# Side-chain requirements for a minibinder against a Microcystis PEP-CTERM protein

The target was a PEP-CTERM protein-sorting domain-containing protein from Microcystis, with the sequence: MKNWTLALALGAAATTTMIGFGVNPASAGTLTWNFSFDIDTNLLPPSNPDYTPSPTPVTGTFITEDTLSTSLVVPGFTGYKVLSITGTQGTEPITALVDQGTGSTTLLTSGLTNDNLFNPANIVPVGGVGAFSAGGLAYIEDGEEYRLLYDQGTYMGCLTPCVPVQNLRLVPEPSSTAGLLAIGSFGALGAASTLKRKLKSSKTSENETTKVG

The starting design was a 73-residue minibinder: MSSERENLRLYVNYELPDGRRTFGIVDLDAAPDDIDEILDAVRESARERDARPYGAISHFPDVSEALYQRLQQ

In silico complex, binder last:
């Protein structure tokens, strides 16, 4: 069985640090970013089906390239291309990334599609530039395309109406951060499988190996 | 005394003639108590964008609801 095909999964192990290396320098493969933000769905009209009495929390993980790309959608914007997203939005799973450039152009008036670029240096906006462009990141939640973007001085989450997003931040992994693979989370996979966290649900208590004593 | 919302920020959702959607920000200093005056500001902002406003939200859910009801006809 060749690992070419595999390598991308987690076999990427071979590729990404799962090659048993433990360290994945910025230029060597992919980066992992654990994130959190809140969608202000509590500002929606109470009659809106998406209304909630409190903001909707979103937590999850981006896997990105390890080199910066320039947006083909928003001139001058640079960021790491997001390759996958997993997580939870409210009580629902985030199930897929929308491929770069294929997101709905009717979701945003600018006619901008998604560039799926993430610039962590701009989470606190710098010079009017945030961590996402005005085309932003597109993903599927509850069967629908959602867009996370920064425009007009504000992070926004867009489905049917756009609402503000607050508290965008990176969340540290228990013992390692983005530059190191979260070995505990993905390890298992040579890993036909892994980059997608589906391992998480495979019961493997990634911690199991550590303790026992 | 109408300034329970001394500054009212609205995130207005627009639909363009081609069906695309966006948002804009409308800031009102000393927002009026009369919802019709708030609606006029929303509709003016939409005309400036050649767009139809289909929703507006604020930090006051009662204002968001009133605007929604009025914008739905």
């Amino acid at each position: 069985m060749k690992n070419w095909t595999l390598a991308l999964a987690l076999g990427a192990a071979a590729t990404t640090t799962m090659i048993g290396f433990g360290v994945n320098p910025a230029s060597a493969g992919t980066l992992t970013w654990n994130f959190s933000f809140d969608i202000d769905t509590n500002l929606l009209p109470p009659s809106n089906p998406d209304y909630t009495p409190s903001p909707t929390p979103v937590t999850g993980t981006f896997i990105t390239e390890d080199t910066l790309s320039t947006s083909l959608v928003v001139p001058g914007f640079t960021g790491y291309k997001v390759l996958s997203i997993t997580g939870t939005q409210g009580t629902e799973p985030i199930t897929a990334l929308v491929d770069q450039g294929t997101g709905s152009t009717t979701l945003l008036t600018s006619g901008l599609t998604n560039d799926n670029l993430f610039n962590p240096a701009n989470i606190v906006p710098v010079g009017g530039v945030g961590a996402f462009s005005a085309g932003g990141l597109a993903y599927i939640e509850d069967g629908e395309e959602y867009r996370l973007l920064y425009d007009q001085g504000t992070y926004m989450g867009c489905l049917t109406p756009c609402v503000p997003v607050q508290n965008l931040r990176l969340v540290p992994e228990p013992s390692s951060t983005a530059g190191l693979l979260a070995i505990g989370s993905f390890g298992a996979l040579g890993a036909a499988s892994t980059l997608k966290r589906k391992l998480k649900s495979s019961k493997t208590s990634e911690n199991e190996t550590t303790k026992v004593g | 005394m109408s300034s329970e919302r001394e500054n009212l920020r609205l995130y207005v959702n627009y639909e363009l003639p081609d069906g695309r959607r966006t948002f804009g920000i409308v800031d009102l200093d000393a927002a009026p108590d009369d919802i019709d005056e708030i609606l006029d500001a929303v509709r003016e902002s939409a005309r400036e964008r050649d767009a139809r406003p289909y929703g507006a939200i604020s930090h006051f859910p009662d204002v968001s609801e009133a605007l929604y009801q009025r914008l739905q006809q």

The site comprised a proline-rich stretch of the target from Leu43 to Pro49, a loop from Thr105 to Gly111, and the strands and loops between Leu149 and Pro164. The binder faced it with three strands, a loop and its second helix. All structures and binding outcomes here were computed, and none was tested by experiment. Each mutation was made in the current lead, initially the starting design, and judged against it.

## 1. N13A

Asn13, in the binder's first strand, lay against target Pro161 and hydrogen-bonded to the backbone of Cys162. The sequence containing N13A was predicted to bind much more loosely and was set aside. It could not be placed reliably on the target. Alanine has no side-chain amide, so the lost hydrogen bond was a plausible cause.

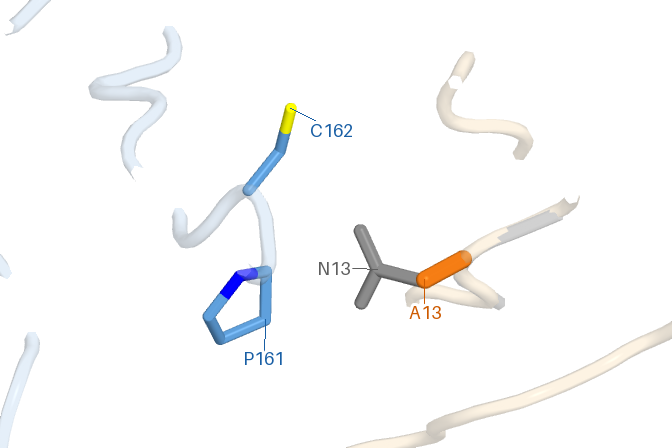
N13A superposed on the earlier pose near Pro161 and Cys162, with the old side chain gray, the new one orange and target residues blue. Dashes in these pictures mark polar contacts in a single prediction; a bond that most other predictions lack is treated as absent in the text.

## 2. N13T

The same asparagine, beside target Pro161 and Cys162, was next replaced by threonine. With N13T, the binder was predicted to rank below the current lead, and Asn13 stayed. The pose was again uncertain. Threonine can form hydrogen bonds, but its shorter, branched side chain may not have reached the target backbone.

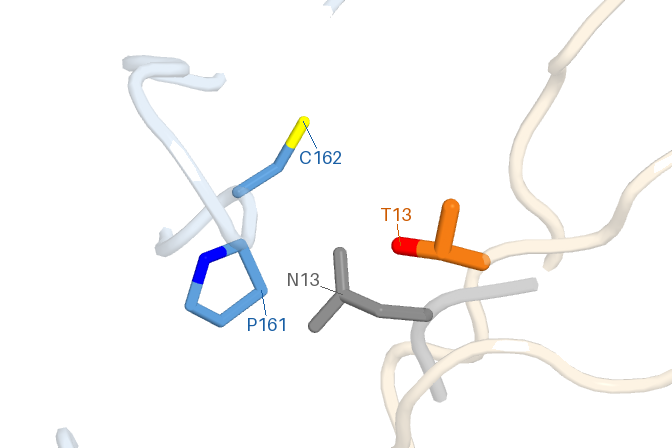
N13T beside target Pro161 and Cys162.

## 3. R21E

Arg21, in the binder's second strand, made a backbone-to-backbone hydrogen bond with target Thr109. When R21E was applied, predicted binding strengthened, and this design became the current lead. Glu21 touched Leu108 and paired with the backbone of Ser110, which binder Thr22 now also met, while binder Asn13 lost its contacts. The shorter side chain may have fitted this loop better, although the contacts did not clearly explain the gain.

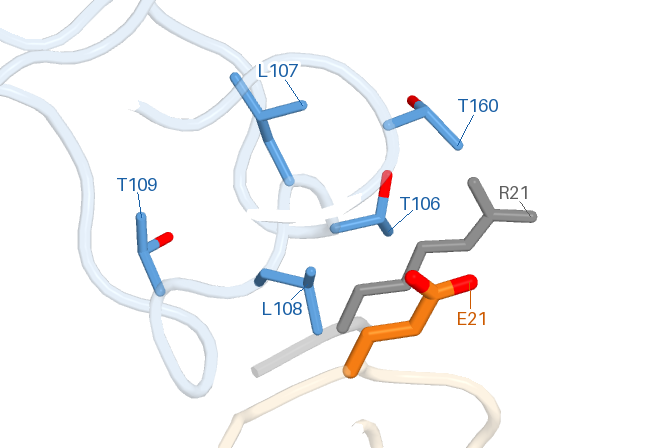
R21E with target Thr106 to Thr109 and Thr160.

## 4. F23Q

Phe23, also in the binder's second strand, rested on target Asp151, Gln152 and Met156, and its backbone hydrogen-bonded to Gln152. Modelled binding fell sharply after F23Q, which was discarded. No dependable pose emerged. Glutamine retains the backbone groups, so the missing broad, nonpolar ring was the likelier cause.

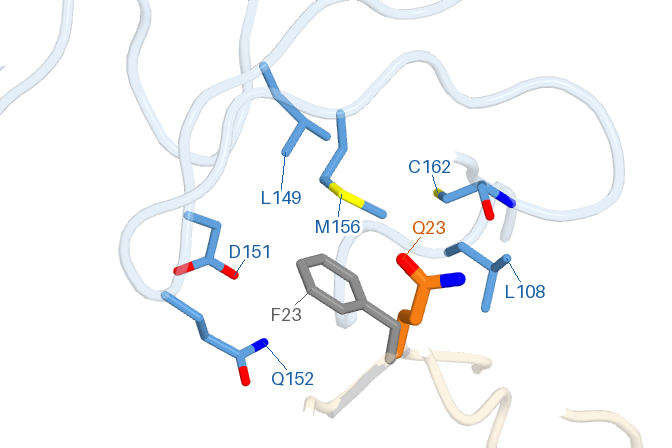
F23Q overlaid on the earlier pose among target Leu149, Asp151, Gln152, Met156 and Cys162.

## 5. I25F

Ile25, further along that strand, touched target Gln152. The sequence containing I25F was predicted to bind far less tightly and was not kept. Its position on the target was unresolved. The larger, rigid ring may have crowded Gln152 or disturbed the binder's own packing.

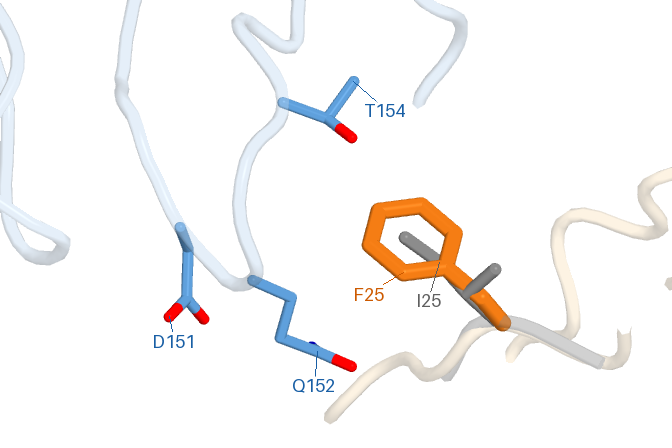
I25F superposed on the earlier pose near target Asp151, Gln152 and Thr154.

## 6. I57L

Ile57, in the binder's third strand, sat against target Leu43 and Leu44. With I57L, the binder ranked above the current lead in predicted binding and replaced it. Leu57 kept both neighbours and also reached Val163. The pose shifted, bringing binder Tyr11 onto Leu43, Asn13 back to Pro161 and Phe23 onto Cys162. Leucine branches further from the backbone than isoleucine, a shape that probably suited this hydrophobic patch better.

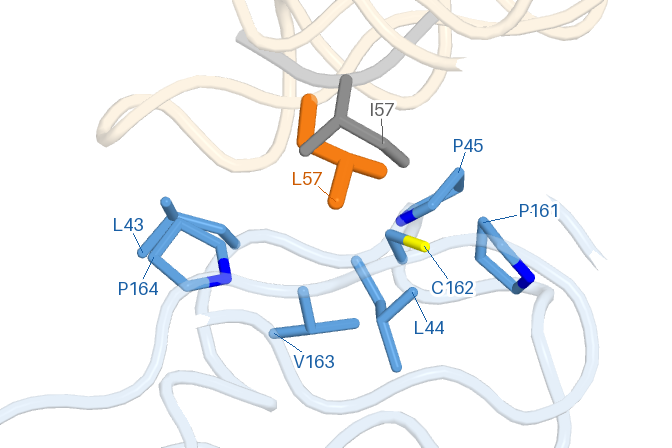
I57L with target Leu43 to Pro45 and Pro161 to Pro164.

## 7. Y54F

Tyr54, in the same strand, only grazed target Thr160. When Y54F was applied, predicted binding stayed about level, and the tyrosine was retained. The binder moved, and Phe54 lay against Leu108. The hydroxyl apparently contributed little, and the new contact brought no evident net benefit.

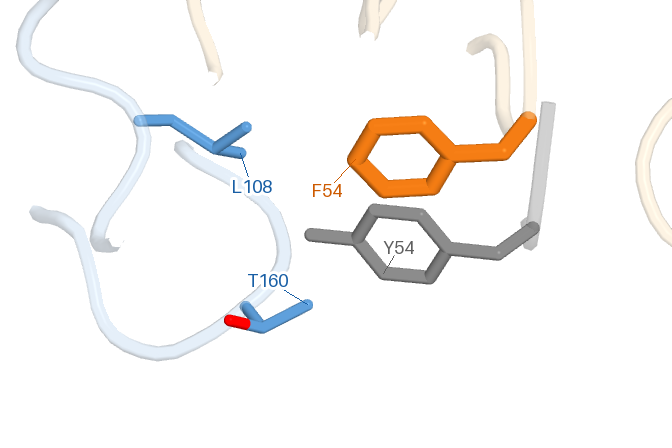
Y54F near target Leu108 and Thr160.

## 8. G55L

The neighbouring Gly55 had no persistent contact with the target. In the model, binding improved after G55L, which was carried forward. Leu55 met both Pro45 and Pro161. In the adjusted pose, binder Phe23 reached Leu149 and Tyr68 reached Ser47 and Asn48, while Glu65 left Pro45. The leucine probably filled vacant space between the proline rings, linking separate segments of the target.

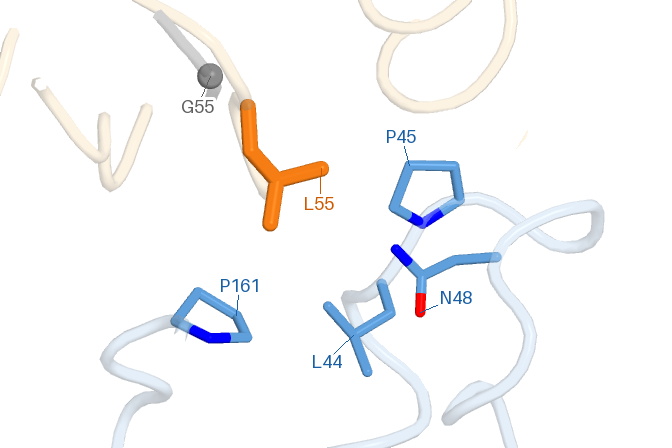
G55L with target Leu44, Pro45, Asn48 and Pro161.

## 9. E65L

Glu65, in the binder's second helix, touched target Pro46 and Ser47 and hydrogen-bonded to both the backbone and side chain of the serine. The sequence containing E65L was predicted to bind much more weakly and was dropped. Leu65 made no lasting target contact. Binder Tyr11 gained Thr154, but Phe23 no longer lay against Gln152, Pro61 left Pro46, and Ser64 lost its bond to Leu43. Leucine's side chain cannot accept hydrogen bonds, so the helix probably lost an anchor.

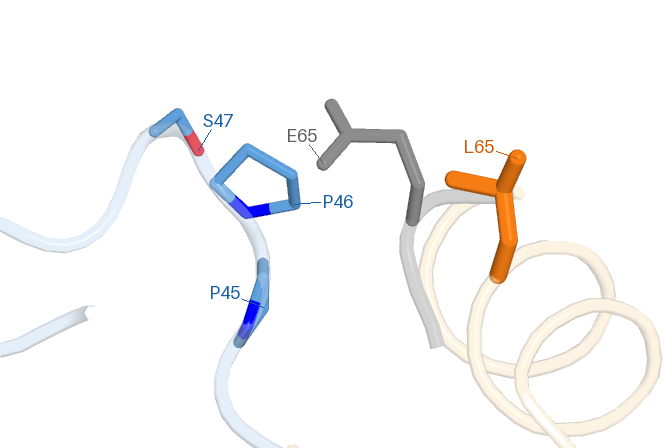
E65L beside target Pro45, Pro46 and Ser47.

## 10. F23T

By this stage binder Phe23 contacted target Leu149, Asp151, Gln152, Met156 and Cys162, and still bonded to Gln152 through its backbone. With F23T, predicted binding ranked far below that of the current lead, which stood. No credible pose was found. Threonine generally suits strands but, like glutamine, presumably could not cover the surface occupied by the ring.

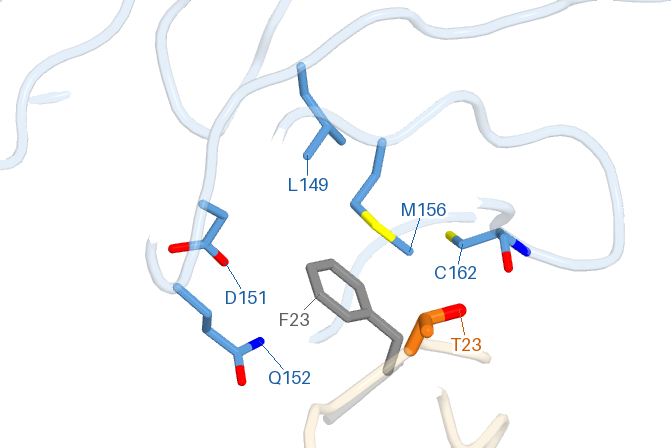
F23T overlaid on the earlier pose among target Leu149, Asp151, Gln152, Met156 and Cys162.

## 11. E21Q

Binder Glu21 now paired its backbone with target Thr106 and Leu108 and touched Thr160. When E21Q was applied, expected binding was essentially unchanged, and glutamate remained. Gln21 preserved those interactions, adding a backbone bond to Thr109 and contact with Leu107. The negative charge therefore seemed dispensable, and the earlier gain may have come from removing arginine's length or positive charge.

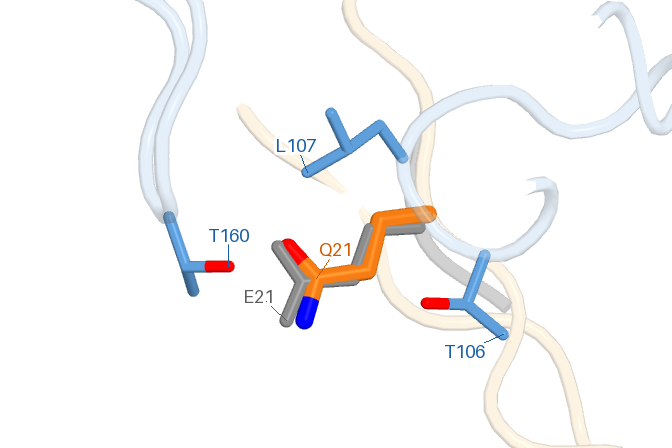
E21Q with target Thr106, Leu107 and Thr160.

## 12. S64A

Ser64, in the binder's second helix, hydrogen-bonded to the backbone of target Leu43 and lay against Pro45. Computed binding rose after S64A, making this design the current lead. Ala64 kept the proline contact without the hydrogen bond, and binder Tyr11 lost touch with Met156. Lost contacts did not explain the gain, but alanine favors helices and its methyl group may have suited the proline ring better than a hydroxyl.

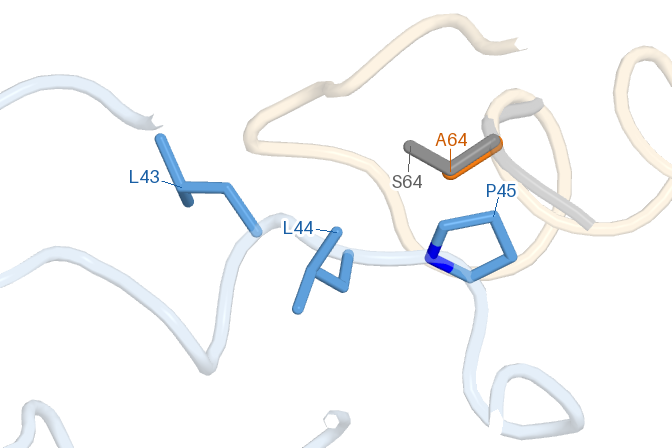
S64A beside target Leu43, Leu44 and Pro45.

## 13. S58T

Ser58, in the loop after the binder's third strand, shared a backbone-to-backbone hydrogen bond with target Leu43. The sequence containing S58T was predicted to bind about as tightly as the current lead and was not adopted. Thr58 made the same bond. Because the interaction ran through the main chain, the extra methyl group probably mattered little.

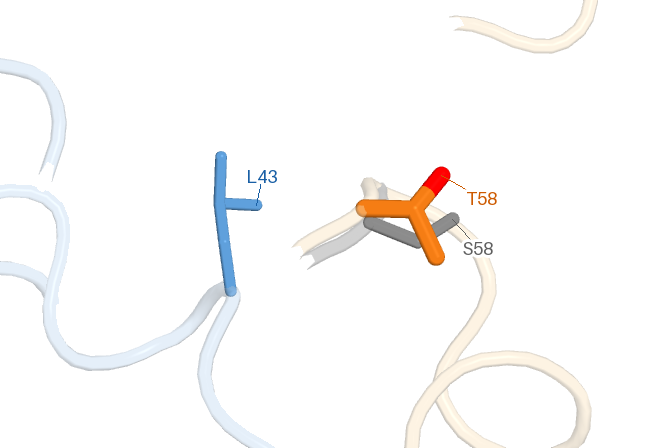
S58T next to target Leu43.

## 14. L57D

Binder Leu57 was nestled against target Leu43, Leu44 and Val163. With L57D, the binder fell far below the current lead in predicted binding, and leucine was kept. The complex had no well-defined pose. Aspartate would place a charge among nonpolar side chains, close to target Asp40, and burying it was probably costly.

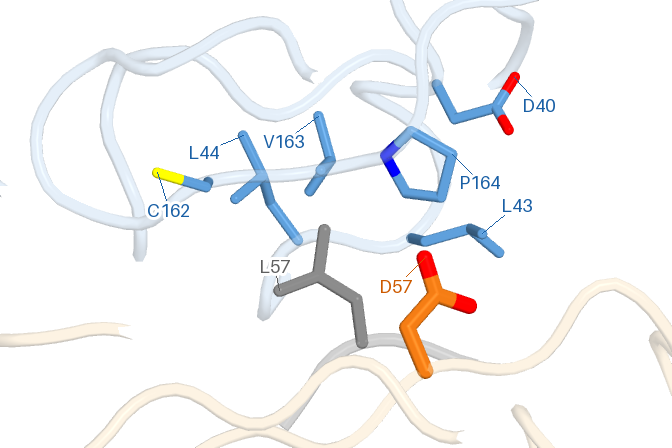
L57D superposed on the earlier pose near target Asp40, Leu43, Leu44 and Val163.

## 15. Y68N

Tyr68, in the binder's second helix, covered target Pro45, Ser47 and Asn48. When Y68N was applied, predicted binding weakened, and the mutation was not retained. Asn68 merely brushed Pro45. Binder Tyr11 moved from Leu43 to Thr154 and Met156, Phe23 no longer rested on Gln152, and Ser58 lost its bond to Leu43. Asparagine was probably too small to replace an aromatic ring lying along this loop.

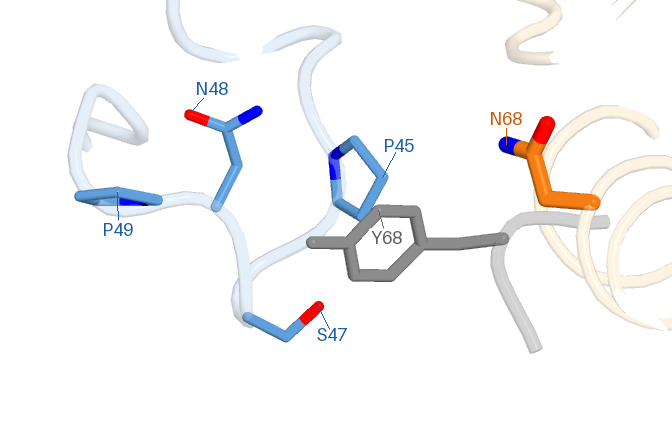
Y68N with target Pro45, Ser47, Asn48 and Pro49.

## The resulting design and what the target favored

The best design combined R21E, G55L, I57L and S64A. It had a confidently modelled interface and was predicted to bind far better than the starting design.

Its sequence was: MSSERENLRLYVNYELPDGRETFGIVDLDAAPDDIDEILDAVRESARERDARPYLALSHFPDVAEALYQRLQQ

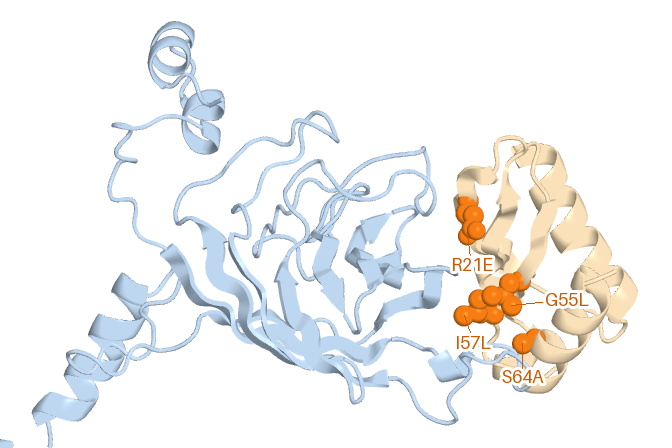
The final complex, with the target pale blue, the binder pale orange and the side chains that differ from the start as orange spheres.

The predictions favored a hydrophobic centre on the binder: leucine at 57 against target Leu43, Leu44 and Val163, leucine at 55 between Pro45 and Pro161, and phenylalanine at 23 across Leu149, Gln152, Met156 and Cys162. Along the target's proline-rich loop, they favored a small alanine at binder position 64 and an aromatic tyrosine at 68.

The preferred polar residues were binder Asn13, bonded to the backbone of target Cys162, and binder Glu65, bonded to target Ser47. Binder positions 21 and 58 interacted largely through their backbones, accepting glutamate or glutamine and serine or threonine respectively, while 54 tolerated tyrosine or phenylalanine.

The predictions argued against aspartate at 57, arginine at 21, a bulky ring at 25, polar replacements for the rings at 23 and 68, and side chains at 13 or 65 unable to make those hydrogen bonds to the target.